Nanobody variants against an Oscillospiraceae acylphosphatase

Target acylphosphatase: MEKVRRHIIFYGYVQGVGFRWKALHTARRFGISGWVRNLDDGSVEMEAEGLSGDIEDLIAAMENHSWGSVERISSEDIPLHGDYEFEVR

Starting nanobody (VHH): ELQLVESGGGLVQAGGSLTVSCAASGDVSSIVFMGWSRQAPGKERELVAEIFSTGRINYADTVKGRFTISRDNAKNTLYLQMNSLKPEDTAMYYCAALTLTRTGLYYFHWGQGTQVTVSG

In silico complex, binder last:
Amino acid sequence: MEKVRRHIIFYGYVQGVGFRWKALHTARRFGISGWVRNLDDGSVEMEAEGLSGDIEDLIAAMENHSWGSVERISSEDIPLHGDYEFEVR
Amino acid sequence: ELQLVESGGGLVQAGGSLTVSCAASGDVSSIVFMGWSRQAPGKERELVAEIFSTGRINYADTVKGRFTISRDNAKNTLYLQMNSLKPEDTAMYYCAALTLTRTGLYYFHWGQGTQVTVSG
Repeated sequence: MEKVRRHIIFYGYVQGVGFRWKALHTARRFGISGWVRNLDDGSVEMEAEGLSGDIEDLIAAMENHSWGSVERISSEDIPLHGDYEFEVR
Repeated sequence: ELQLVESGGGLVQAGGSLTVSCAASGDVSSIVFMGWSRQAPGKERELVAEIFSTGRINYADTVKGRFTISRDNAKNTLYLQMNSLKPEDTAMYYCAALTLTRTGLYYFHWGQGTQVTVSG
């Protein structure tokens, strides 16, 4: 599997529900670096860097535990940064 | 369009075993994740088990050691083997899948559920 960095936006009822904390703990468990933050429009923005399959697992974990409050997810590949920690911003 | 159809639910005595299945059909090539959740009357839906595209498996603490999730990729069928069933396991069991389009969009899909009732 190839190491990639992805820019991901989670839309829906995703703020104020522990979403960023779940992302932090899951990313650390899966060995994914990057960051997660709330956006002013109510969505959650993430950059995730790691093996592409691990990032897919992270996205799936975030969606599976939201029970429909995540309405849409978009992602795109971006250049690697080479960081090694995951943080909440 | 992806369809998920659960089956195998029914009435079973406490201590018994049951396997529920989820057959995926339609646009199955886009599936990147499958899992099971359940909802008891008057309660929130909860995670039961999930299997990730990398082969990672996760179970809710309430079912660890008793339930086993597996997937037959050739048949696009997800299974949940439930052993040592308890009345607390009584719920509607839902299959879920996450798909990824060629344009990078993720979609979450749910089946209609299969009822498991544990008496005793």

The site centred on the target helix spanning G53 to N64, with F30 and the I73–S75 strand nearby. The starting binder set CDR2 against the helix, CDR3 against both helix and strand, and framework residues against target H65 and W67. Numbering is sequential along each chain and follows no antibody scheme.

All structures and binding outcomes were computational predictions, and none was measured experimentally. Each design put substitutions into the template, meaning the best binder up to that point.

1. S53R/T54S changed two CDR2 residues that hydrogen-bonded to target D57, with T54 also resting on target G53. Binding dropped, per the model. No reliable pose emerged, and the effects of the two substitutions could not be separated.

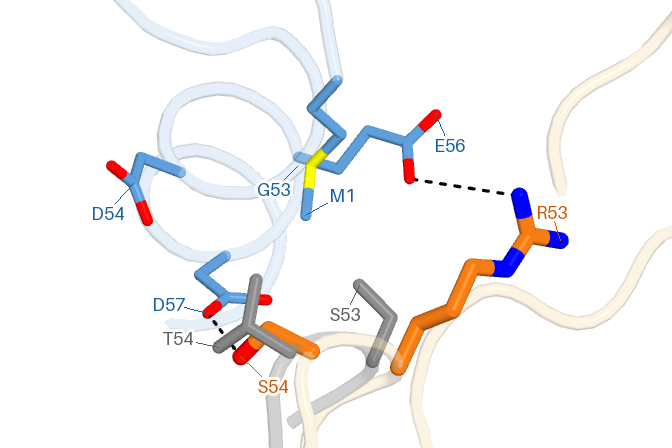
S53R/T54S near target G53, D54, E56 and D57, with old side chains gray, new ones orange and target residues blue. Here and below, any dashes link polar atoms that lie close in one sampled model; the text goes by what most predictions agree on, which may be fewer bonds.

2. F52L replaced a CDR2 ring lying across target D57, A60 and A61. Compared with the template, it produced looser predicted binding. The leucine's contacts were uncertain, but it may have covered this alanine-rich stretch of helix less fully.

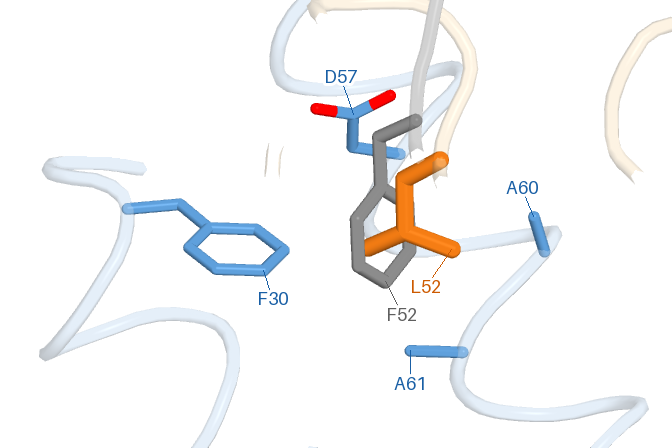
F52L with target F30, D57, A60 and A61.

3. R56S removed a CDR2 arginine that leaned on target F30 and formed salt bridges with D54 and D57. With the template as the baseline, it lowered computed affinity. The pose was unresolved, though a short, neutral serine presumably could not replace the charge pairing.

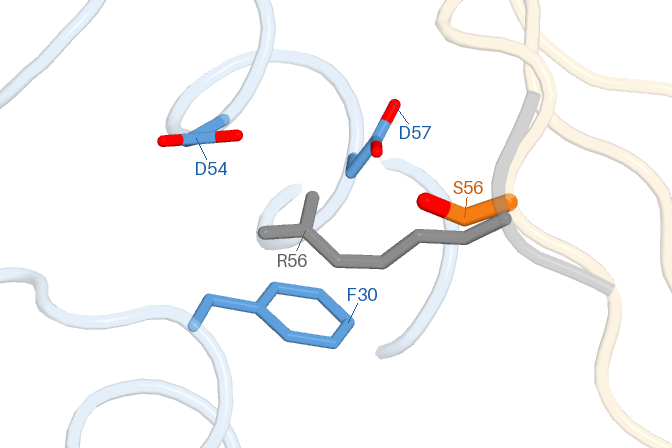
R56S laid onto the template's pose, with target F30, D54 and D57.

4. F33S/F108K replaced a CDR1 ring touching target A60 and N64 and a CDR3 ring touching target E63. Given these, the binder was expected to bind far better, and it became the template. S33 only grazed A60, while K108 lay against E63, formed a salt bridge with it and hydrogen-bonded to N64. Lysine plausibly suited this acidic, polar patch, although removing bulk at position 33 may also have helped.

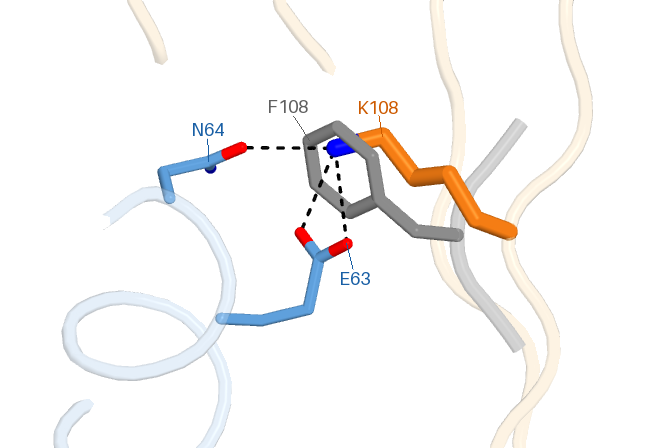
F108K beside target E63 and N64.

5. T54G/K108F removed the threonine on target G53 and D57 and the lysine on target E63 and N64. This variant was predicted to bind far less tightly than the template. It could not be placed with confidence, but losing polar bonds at both ends of the helix was a likely cause.

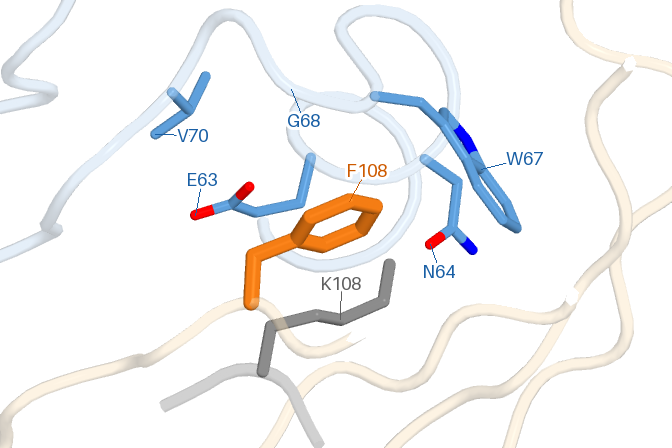
K108F with target E63, N64 and W67.

6. T54R/G104H altered the threonine bonded to target D57 and a CDR3 glycine whose backbone paired with that of target S75. The modelled hold became far looser. R54 reached target M1 and formed a salt bridge with D54, but lost the D57 hydrogen bond. H104 merely brushed target I73, and neighbouring contacts with target S74 and E56 disappeared. Either disruption could have outweighed the new charge pair.

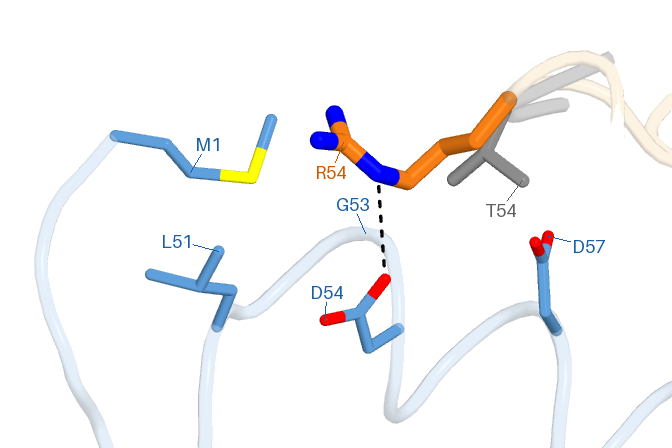
T54R among target M1, G53, D54 and D57.

7. L98I moved the branch point of a CDR3 side chain seated on target A60 and E63. Binding fell, according to the model. I98 kept those contacts, but binder K108 lost its salt bridge to E63, suggesting that the new shape disturbed the nearby lysine.

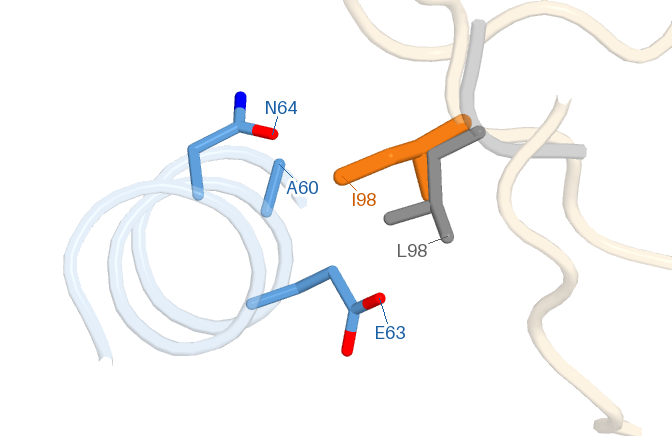
L98I against target A60, E63 and N64.

8. R56L put a hydrophobic side chain in place of the arginine spanning target F30, D54 and D57. It produced looser computed binding than the template. L56 still touched F30 but made no salt bridges, so nonpolar contact alone appeared insufficient.

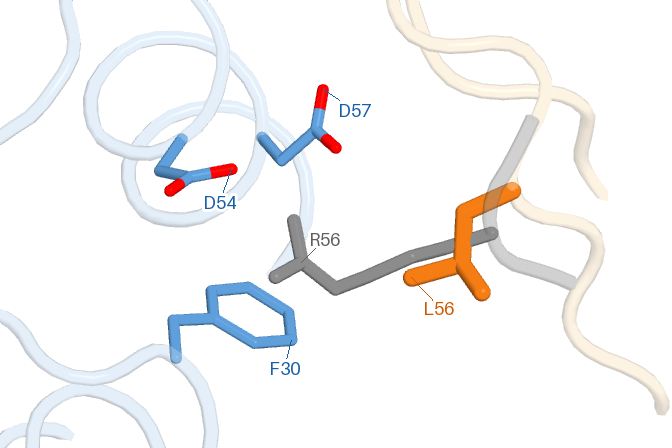
R56L with target F30, D54 and D57.

9. E50D/L105I shortened a CDR2 glutamate hydrogen-bonded to target N64 and reshaped a CDR3 leucine resting on target S74. The pair raised predicted affinity and was carried forward. Both residues kept their contacts, and the backbone of binder G104 gained further hydrogen bonding to target S75. A better fit may have been responsible, but neither substitution was tested alone.

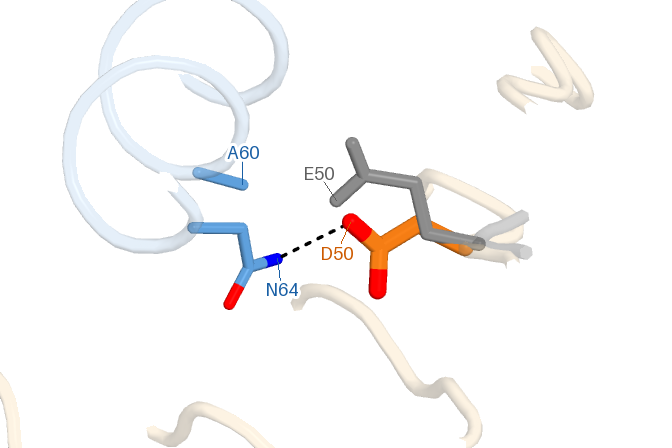
E50D near target A60 and N64.

10. D50E/Y106I lengthened the aspartate on target N64 and replaced a CDR3 tyrosine that touched target I59, hydrogen-bonded to E56 and paired with the I73 backbone. With these substitutions, the binder was expected to bind worse. The pose shifted, leaving E50 without a steady partner and moving I106 to target V70 and the E71 backbone. The tyrosine may have helped keep CDR3 aligned on the strand.

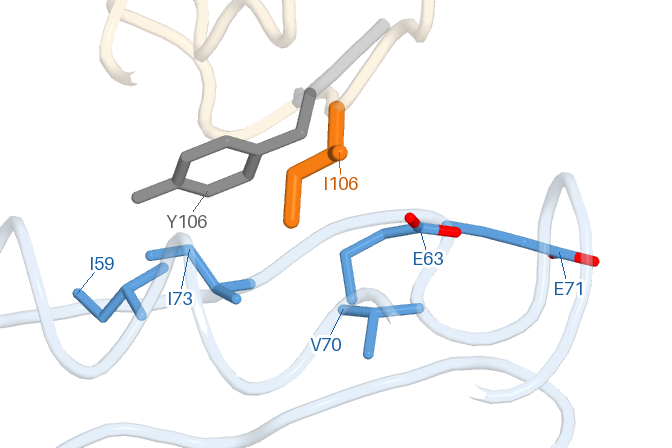
Y106I with target I59, V70, E71 and I73, the old binder laid onto the new pose.

11. L100V trimmed a CDR3 residue that only skimmed target E56 and S75. The variant bound more tightly in the model and became the template. V100 lightly brushed E56, and binder G104 lost its extra bonding to S75 while keeping the backbone pairing. These contacts did not explain the gain.

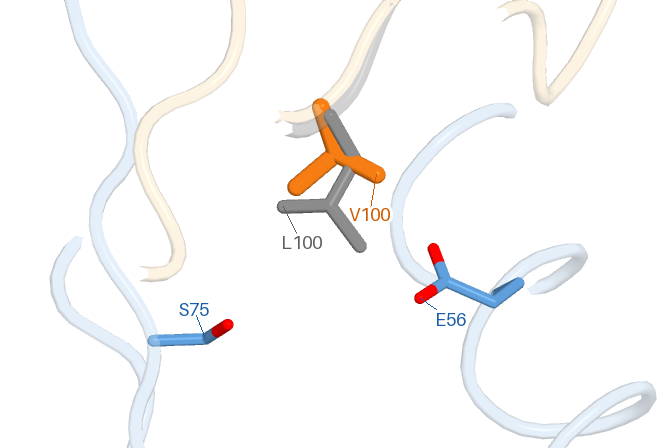
L100V near target E56 and S75.

12. R56H exchanged the arginine on target F30, D54 and D57 for a shorter, mostly neutral side chain. The predicted hold was far looser. H56 touched F30 and D57 and hydrogen-bonded to D54, but the salt bridges were gone. The pose also shifted, and CDR3 lost contacts with target S74 and S75, suggesting that arginine helped position the whole binder.

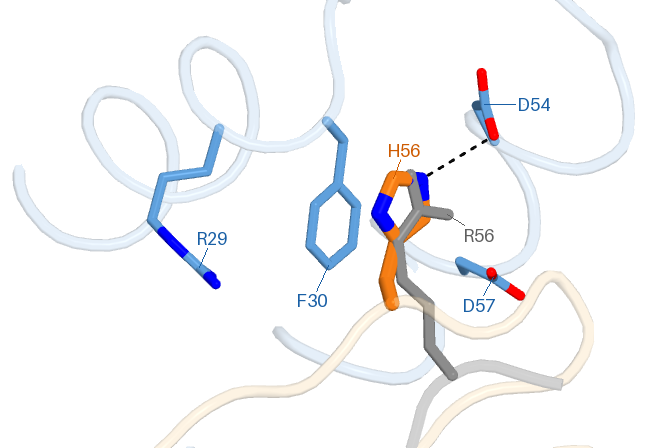
R56H with target R29, F30, D54 and D57.

13. L98K introduced a charge where leucine sat on target A60 and E63. Binding dropped sharply, per the model. K98 formed a salt bridge with E63 and hydrogen-bonded to target N64 and the A60 backbone, while binder K108 lost its contacts with E63 and N64. The lysines apparently competed for one site.

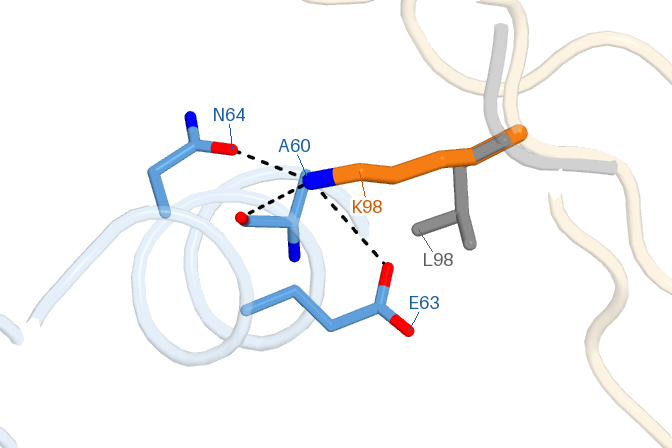
L98K against target A60, E63 and N64.

14. R56S/L98F removed the arginine paired with target D54 and D57 and enlarged the leucine on target A60 and E63. Together they produced far looser predicted binding. No dependable pose was found. R56S had been unfavourable alone in an earlier template, and the ring may have added crowding.

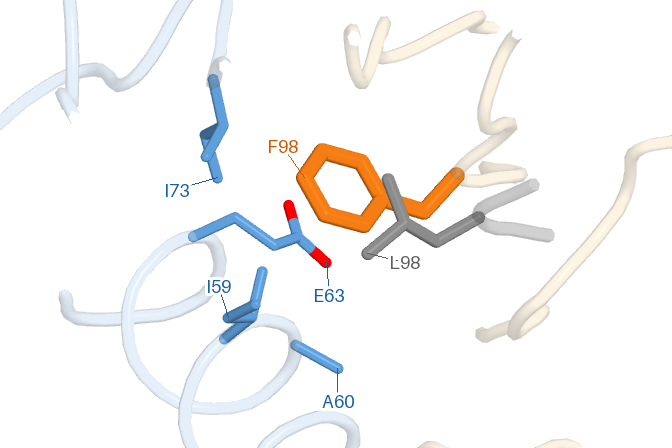
L98F with target I59, A60, E63 and I73.

15. S53H replaced a serine that hydrogen-bonded to target D57 through side chain and backbone. Computed affinity stayed near baseline, and the template was kept. H53 retained the backbone bond and settled against target G53 and E56, perhaps offsetting the lost hydroxyl.

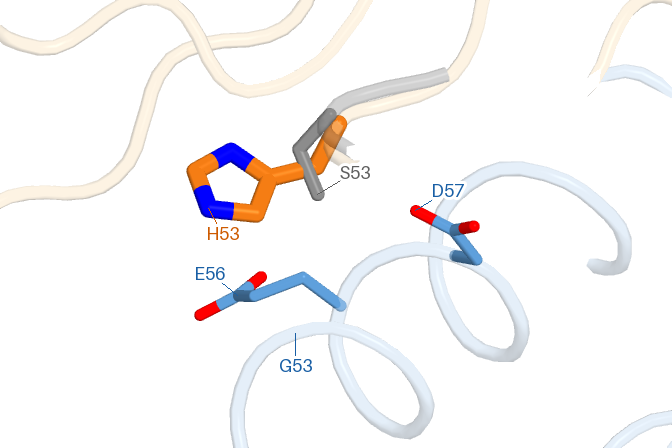
S53H beside target G53, E56 and D57.

16. T54K replaced the threonine that touched target G53 and hydrogen-bonded to D57. Given this substitution, the binder was expected to bind far worse. K54 gained a salt bridge to target D54 and kept the backbone bond to D57, but lost the side-chain bond. As with T54R, a new charge pair seemed a poor exchange for the compact hydroxyl.

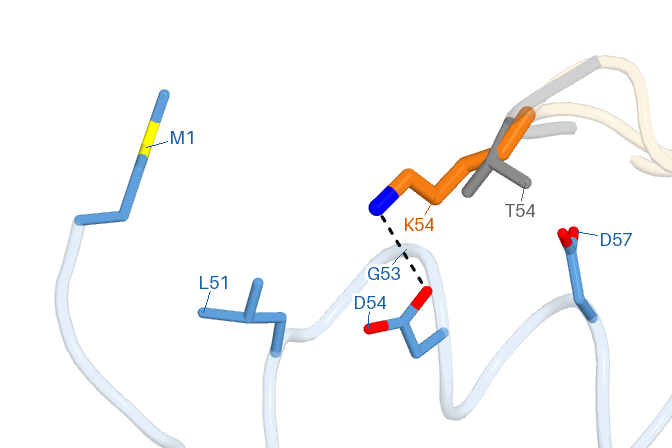
T54K among target M1, G53, D54 and D57.

17. R56Y/Y106H changed the arginine on target F30, D54 and D57 and the tyrosine on target E56, I59 and I73. This variant was predicted to bind far less tightly than the template. Y56 kept F30 and hydrogen-bonded to target R29, but made no salt bridges. H106 preserved the tyrosine's contacts except for packing against E56. The lost charge was a plausible cause, though the smaller ring could have contributed.

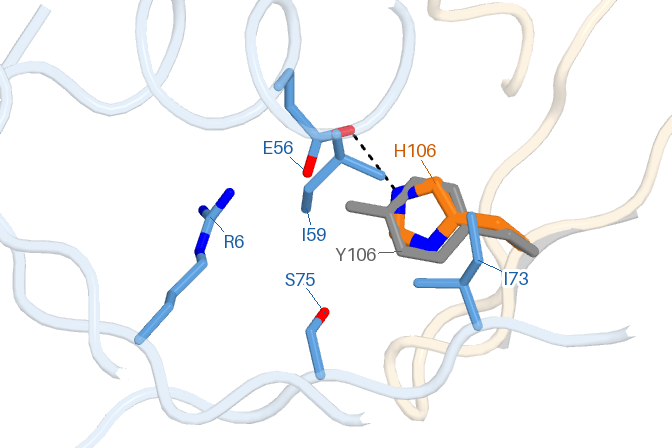
Y106H with target E56, I59 and I73.

18. G104A/Y106F added a methyl to the glycine paired with target S75 and removed the hydroxyl from the tyrosine bonded to target E56 and I73. The computed hold became far looser. A104 touched S75 and F106 touched target I59 and I73, but the backbone pairing and the E56 hydrogen bond vanished. Packing alone probably could not secure CDR3 to the strand.

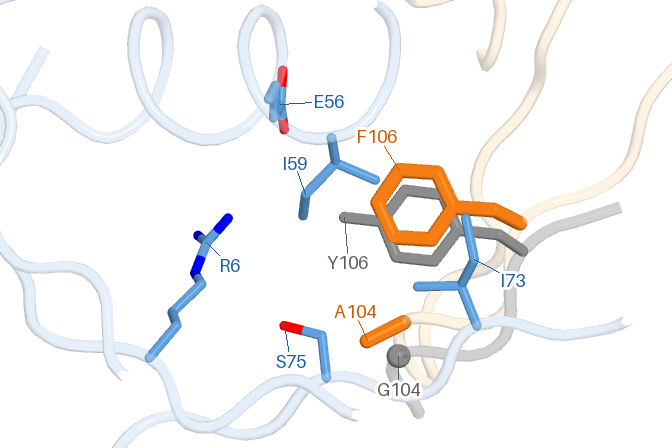
G104A/Y106F with target E56, I59, I73 and S75.

The best was design 11, which carried F33S/E50D/L100V/L105I/F108K and was predicted to bind far better than the start.

Final nanobody: ELQLVESGGGLVQAGGSLTVSCAASGDVSSIVSMGWSRQAPGKERELVADIFSTGRINYADTVKGRFTISRDNAKNTLYLQMNSLKPEDTAMYYCAALTVTRTGIYYKHWGQGTQVTVSG

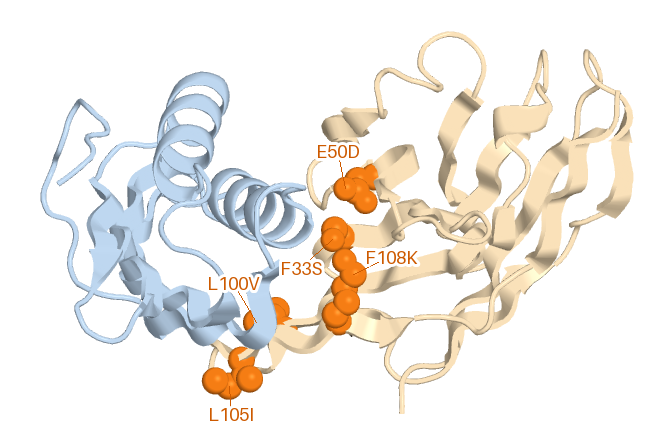
The whole final complex, with the target pale blue, the binder pale orange and side chains that differ from the start as orange spheres.

On this target, the predictions favoured a binder that met the helix's acidic residues with precisely placed partners. In CDR2, that meant arginine at 56 for target D54 and D57, threonine at 54 for D57, and an aromatic ring at 52 over A60 and A61. Position 53 tolerated histidine with its backbone bond intact. In CDR3, they favoured lysine at 108 for target E63 and N64, leucine beside it at 98, and G104 and Y106 pairing with the strand, with the tyrosine also reaching target E56. Binder V100 helped for unclear reasons, while S33, D50, I105 and K108 were supported only by paired substitutions, as were G104 and Y106.

The predictions disfavoured neutral residues at 56, long basic ones at 54, a competing lysine at 98, and changes that broke the strand pairing. New salt bridges did not help when they came at the cost of existing bonds.